Target, a PqqD family protein from Sphingomonadales: MKQIANDRKITKSGNHVETLVDDEIVLMHIDSGKFFSLSETSRRMWELLGEHDTLPSLVDAMAAEYEVKRGQCEAELTSVLLDLQERTLVTVS

Starting binder, a 76-residue minibinder: NNEIFKELTPEEAIKQPPRTKIYASMALEVLEIRINAGTITREEIKEIVEFIEKLGVEKLSKKEQKKFRKFKALLN

A model of the two together, with the target as the first chain:
């Protein structure tokens, strides 16, 4: 199972354009032309990436905002962030 | 949850009429970025132009339509 080390920086790659539509963020990847739609929870995570650049900080913010166990939140966020990294929408350095 | 974000293919995007203007505007913006950066081939320009045409050029603002015609003219 892939993981993200706690001290790595997670940032938006800038390989996209985005706009807010009906409380969702729509992304279009510049290089591939693929569209992505971020729902309420995913949209909030995306917004929090502008304020939080490590996994622990992001998990703390998300778990505090939603009624989820921290361990479950961490596992779900790790999966999403690795997926976004694979699609070059975030970088992990 | 398992649907943290949803990927749309061009075919799926066309089937969402309430959002086709937004998708067309975003595709036009991406086209402009890549043309200005010199990171796009003629065939890729054609693909994006055709995608915008399938979404409906008439849904773009008049300013956007003028820009679209300028970029499409690169294929002539």
């Amino acid at each position: 199972m892939k993981q993200i080390a706690n001290d790595r920086k997670i940032t938006k790659s800038g390989n996209h354009v985005e706009t807010l539509v009906d409380d969702e963020i729509v992304l279009m990847h510049i290089d591939s032309g693929k569209f992505f739609s971020l729902s309420e929870t995913s949209r909030r995570m995306w917004e929090l990436l502008g304020e939080h650049d490590t996994l622990p900080s992001l998990v703390d913010a998300m778990a505090a905002e939603y009624e989820v166990k921290r361990g479950q939140c961490e596992a779900e966020l790790t999966s999403v962030l690795l997926d976004l990294q694979e699609r070059t929408l975030v970088t992990v350095s | 949850n398992n649907e943290i974000f949803k990927e749309l293919t061009p075919e799926e995007a066309i089937k969402q009429p309430p959002r086709t203007k937004i998708y067309a505007s975003m595709a036009l913006e991406v086209l402009e970025i890549r043309i200005n950066a010199g990171t796009i081939t003629r065939e890729e320009i054609k693909e994006i132009v055709e995608f915008i045409e399938k979404l409906g050029v008439e849904k773009l603002s008049k300013k956007e339509q003028k820009k679209f015609r300028k970029f499409k003219a690169l294929l002539n």

The site had two adjoining parts. The binder's first strand ran alongside target F35 to S37, near target L38 and a helix bearing D83, L84 and R87. The binder's second helix lay across a largely nonpolar sheet surface formed by target V17, V21, V26, M28 and F35, with I30 in a neighbouring loop. All structures and effects described here came from computation, not experiment.

The first mutant was N1Q+P18G+I45A. Binder N1 had grazed target E76, while P18 and I45 had no lasting contact with the target. The predicted effect was stronger binding, and this became the best design so far. None of the new residues held a contact, so the interface did not explain the gain, and no single substitution could be credited.

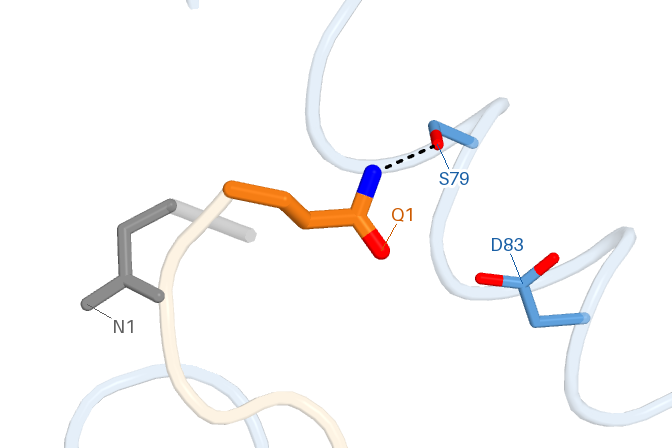
N1Q near target S79 and D83, with the old side chain gray, the new one orange and target residues blue, as in all the close-ups. Only one of the repeated predictions is pictured each time, with dashes for its possible hydrogen bonds; the description keeps to bonds found in a majority of the models.

F5M altered a strand residue whose ring rested against target F36, L38, D83, L84 and R87. Predicted binding was essentially unaffected, and F5 stayed. Methionine still reached target L38, D83 and L84, suggesting that a flexible hydrophobic chain could cover enough of this patch to stand in for the ring.

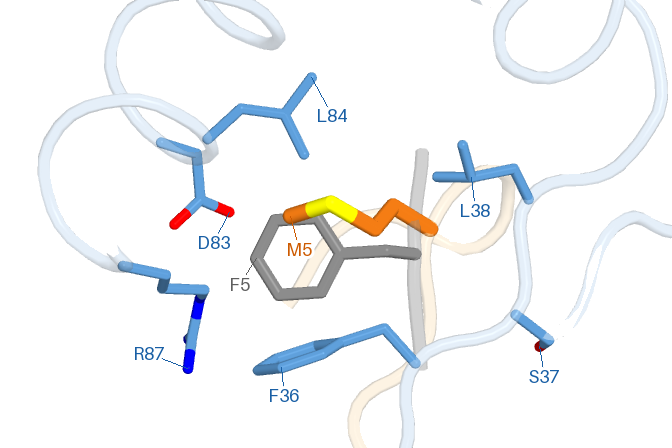
F5M among target F36, L38, D83, L84 and R87.

F5Y+K6E+Y23D changed the same ring, along with binder K6, whose backbone bonded to target S37, and binder Y23, which lay against target V26 and F35. The combination strongly disfavored binding in the model and was dropped. The mutant could not be placed reliably on the target, so its contacts were unknown. Putting a hydroxyl or a carboxylate against nonpolar surface may have been costly, but the substitutions were not tested separately.

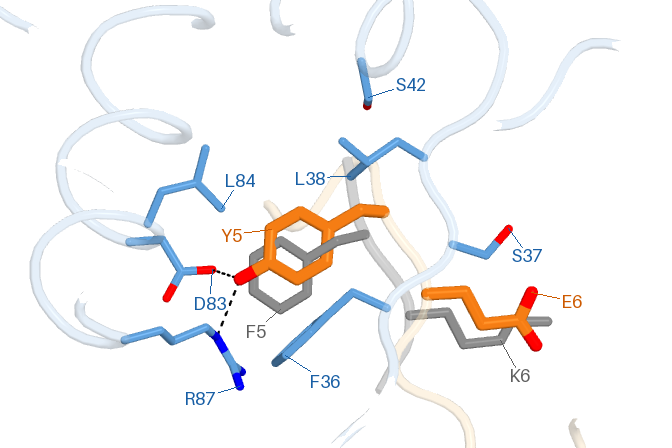
F5Y and K6E with target F36, S37, L38, D83, L84 and R87.

I48K replaced a residue in the third helix that had no persistent target contact. Engineered into the best design so far, it tightened predicted binding and was kept. The lysine only brushed target M28 and G33, but binder E7 gained contact with target R87, and binder R19 formed a hydrogen bond to target S37. Any benefit may therefore have been indirect.

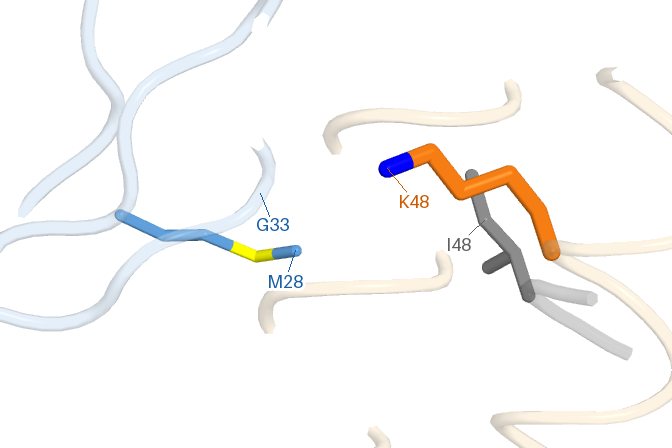
I48K beside target M28 and G33.

I4N lay in the loop before the binder's strand, where isoleucine touched target V80 and its backbone bonded to target S42. So edited, the binder was expected to bind more strongly, and N4 was carried forward. Asparagine kept the S42 bond, formed hydrogen bonds with target S39 and T41, and paired backbone to backbone with S39. That pairing plausibly extended the join between the two strands. The E7 and R19 contacts gained with I48K disappeared, apparently without outweighing this.

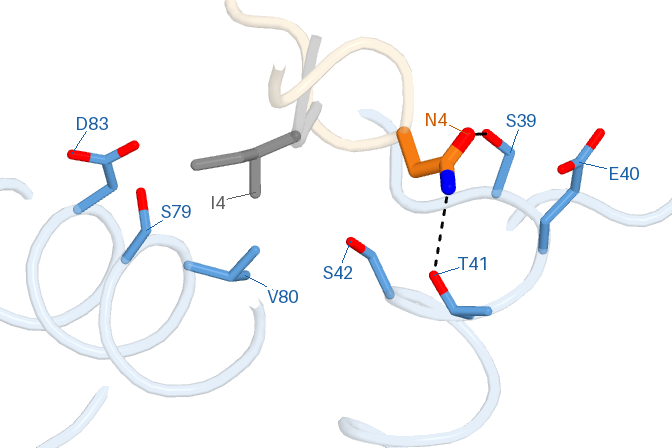
I4N with target S39, T41, S42 and V80.

I22L+E29R+V30T changed the second helix, where I22 touched target V21, E29 touched target V17, and V30 touched target V17, M28 and I30. Binding was predicted to be neither stronger nor weaker, and the set was not adopted. Leucine additionally reached target T19 and V26, arginine bonded to the backbone of target E18, and threonine retained the valine's partners. Binder K48 also bonded to the backbone of target I30. These additions may have been offset by placing a polar threonine on nonpolar surface.

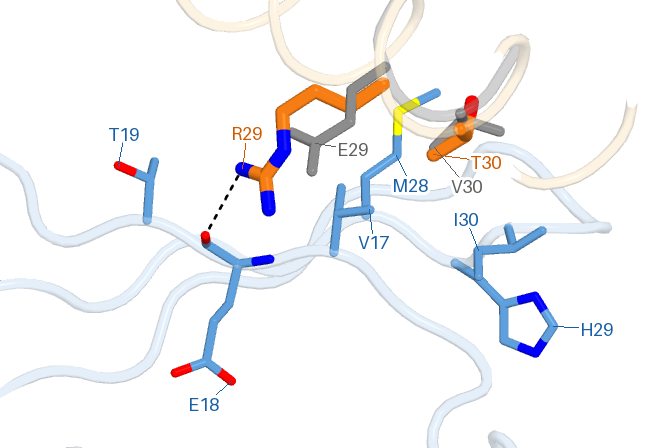
V30T and E29R with target V17, E18, M28 and I30.

R19A was examined at a binder loop position that formed a salt bridge with target E24. Computed binding was diminished, so R19 stayed. Alanine merely skimmed target V21 and could offer no charge to this acidic edge, the likeliest reason for the decline. Binder E7 also lost its salt bridge with target K34, and binder N4 its bond to target S42. New contacts from binder L8, I22 and Y23 did not compensate.

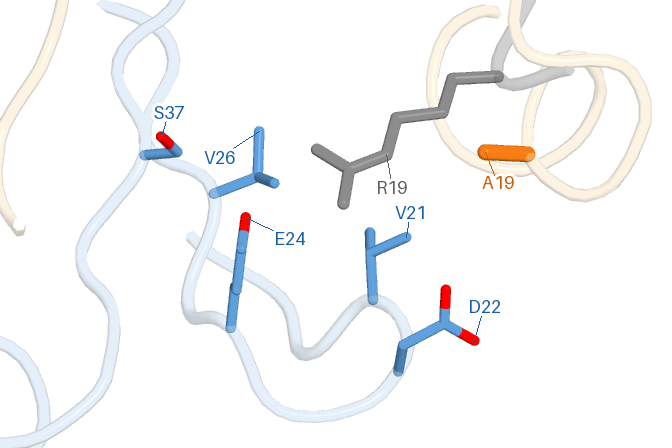
R19A near target V21, D22 and E24.

K6R concerned the strand residue that paired with target S37 through its backbone. It had a neutral influence on predicted binding and was set aside. Arginine made the same bond, and binder N2 picked up contact with target V80. Since the pairing used main-chain atoms, one long basic side chain probably served as well as another.

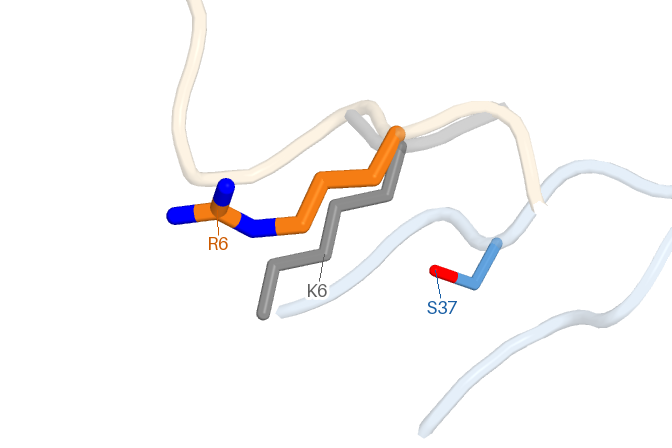
K6R beside target S37.

N4S shortened the side chain that bonded to target S39 and T41. It preserved modelled binding, and N4 was retained. Serine gave up those side-chain bonds and instead touched and bonded to target S42, while the backbone pairing with S39 survived. The particular bonds of the asparagine amide thus seemed replaceable.

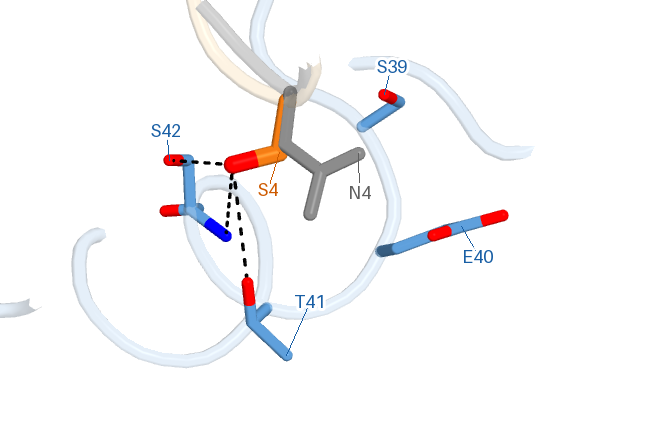
N4S with target S39, E40, T41 and S42.

A13M enlarged a residue in the first helix that sat against target F35. The mutant was predicted to bind more strongly and became the best design so far. Methionine had the same partner, while binder L8 gained contact with target F36 and S37, and binder Y23 with target V26. The longer nonpolar chain probably filled the space around the F35 ring and settled its neighbours, although binder E7 lost its salt bridge with target K34.

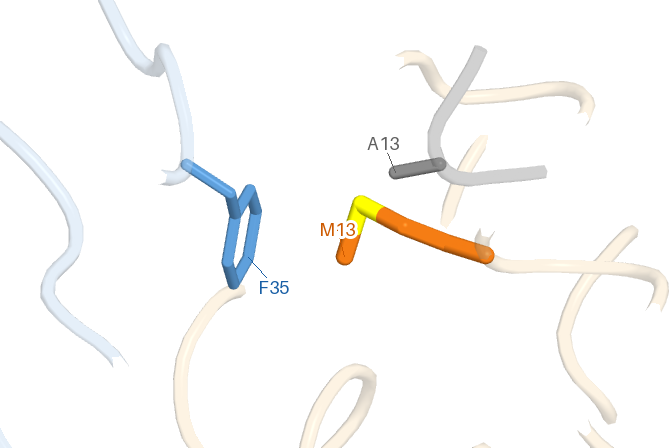
A13M against target F35.

N4F put an aromatic ring where asparagine touched target S39, paired with its backbone and bonded to target T41. The expected effect on binding was negligible, and N4 stayed. Phenylalanine lost the T41 bond and lay against target S39 and E40, with the backbone pairing intact. Position 4 did not appear to need a polar side chain.

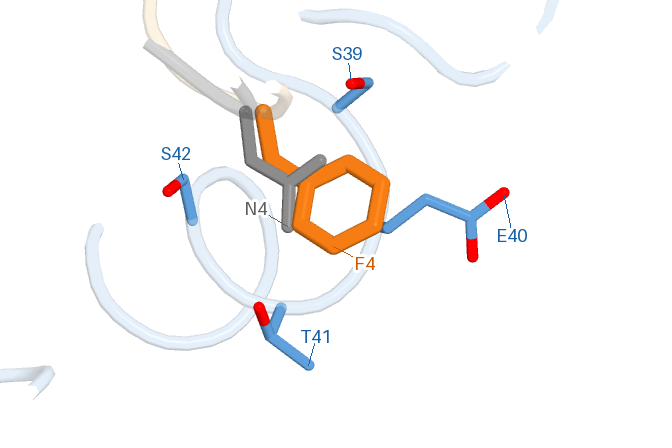
N4F alongside target S39, E40, T41 and S42.

F5D was examined next, the ring at this stage contacting target F36, L38, D83, L84, R87 and L89. Predicted binding was diminished, and the substitution was discarded. Aspartate kept only L38 of those partners, and bonded to target S42 and the backbone of S39. Binder N4 meanwhile lost its hold on target S39 and T41. Given that methionine had been tolerated, the likely problem was a short, charged group that left the hydrophobic patch uncovered and disturbed the adjacent pairing.

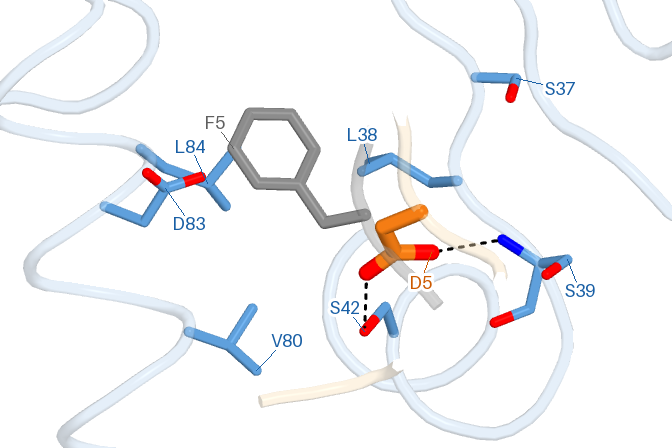
F5D with target L38, S39, S42, D83 and L84.

F51L changed a ring in the third helix that leaned on target F35. Its influence on computed binding was neutral, and F51 was retained. Leucine made only glancing contact with F35, which suggested that this was a secondary contact, with binder L8, M13, Y23 and M26 already surrounding the target ring.

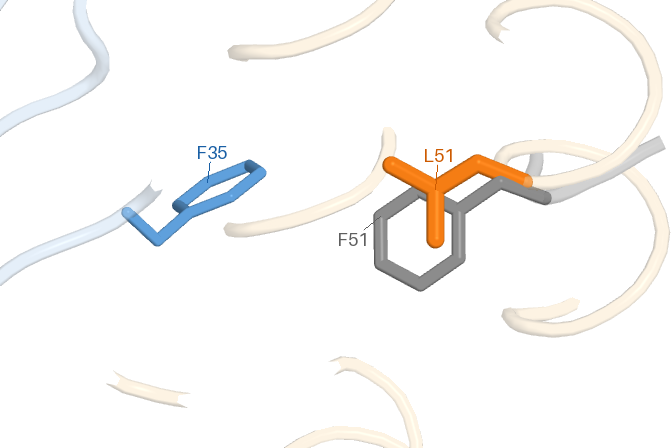
F51L near target F35.

N2K+F5I+M26F spanned both parts of the site. Binder N2 touched target V80, F5 occupied its hydrophobic patch, and M26 contacted target V17, E18, T19, V26, L27, M28 and F35. Together the substitutions greatly loosened predicted binding and were not kept. Lysine lost the V80 contact, and isoleucine reached only target L38, V80 and L84. Phenylalanine retained all the methionine's partners, but binder R19 lost target V21 and a salt bridge with target D22, and binder E7 lost target K34. Poorer filling at position 5 or crowding at 26 could have contributed, though neither was isolated.

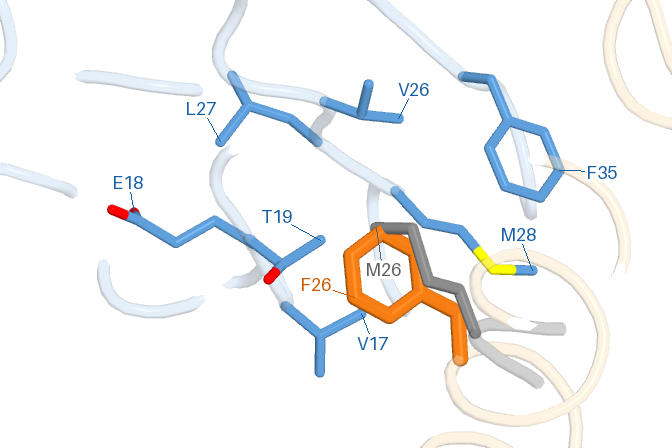
M26F over target V17, E18, T19, V26, L27, M28 and F35.

N4D placed a charge on the residue that engaged target S39 and T41. This mutant was expected to bind about as strongly, so N4 remained. Aspartate kept the T41 bond and the S39 backbone pairing, and also touched target E40 and S42. Asparagine, serine, phenylalanine and aspartate all shared that pairing, whereas isoleucine lacked it, making it the likeliest source of the earlier gain.

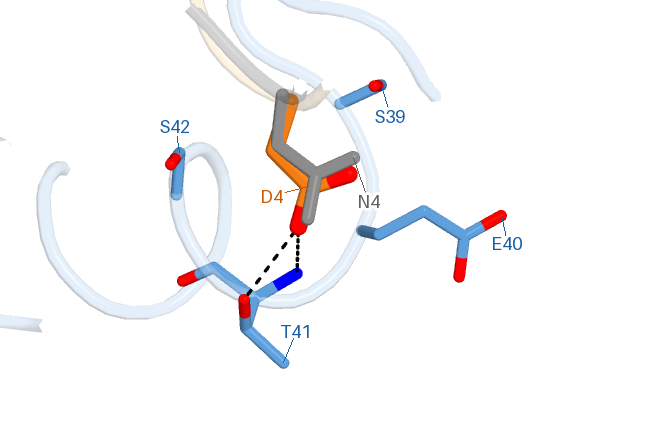
N4D with target S39, E40, T41 and S42.

N2V+L8P+A27R replaced binder N2, which touched target V80, binder A27, which touched target M28, and binder L8, which contacted target F35 to S37 and paired with the F35 backbone. The predicted effect was much weaker binding, and the set was dropped. Valine made no lasting contact, arginine lay against target M28 and F35, and proline kept only side-on contact with F35, losing the backbone bond. Binder Y23 also lost target V26, and binder F51 lost target F35. Proline has no amide hydrogen to donate and was a natural suspect, but the bulky arginine could equally have displaced its neighbours.

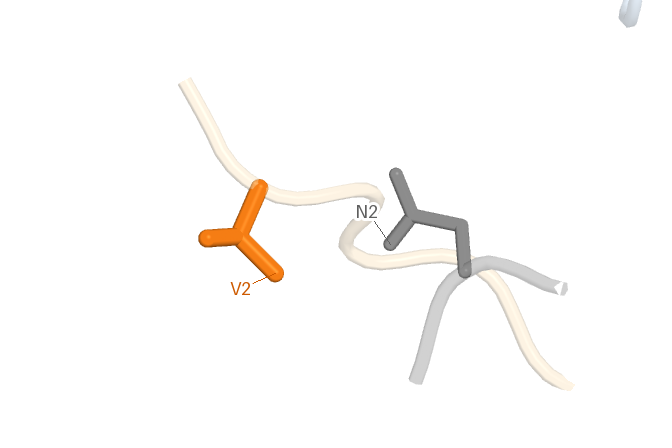
N2V, with the old binder laid onto the new pose and no target residue close enough to be drawn.

The best design overall carried N1Q+I4N+A13M+P18G+I45A+I48K. Its predicted binding was far better than that of the starting binder, and its interface was modelled with confidence.

Final binder: QNENFKELTPEEMIKQPGRTKIYASMALEVLEIRINAGTITREEAKEKVEFIEKLGVEKLSKKEQKKFRKFKALLN

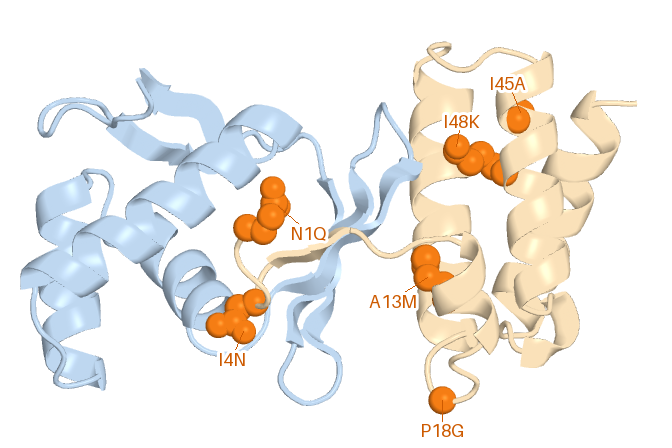
The whole final complex, with the target pale blue, the binder pale orange and side chains that differ from the start as orange spheres.

For this target, the predictions favored backbone pairing from binder positions 4, 6 and 8 to target S39, S37 and F35. Position 4 accepted varied side chains, though isoleucine fared worse, and position 6 accepted lysine or arginine. Position 5 wanted a large hydrophobic residue, phenylalanine or methionine, against target L38 and L84. Methionine was preferred to alanine at position 13, beside target F35, and arginine to alanine at position 19, facing target D22 and E24. Binder Y23, M26, A27 and V30 covered the nonpolar sheet and seemed worth keeping, although none was varied alone. Lysine was favored over isoleucine at position 48, while position 51 tolerated leucine.

The clearest things to avoid were aspartate at position 5 and loss of the arginine at 19. Proline at 8, an acid at 23, larger residues at 26 or 27, and tyrosine or isoleucine at 5 also warranted caution, but each appeared only in a combination predicted to bind far more weakly.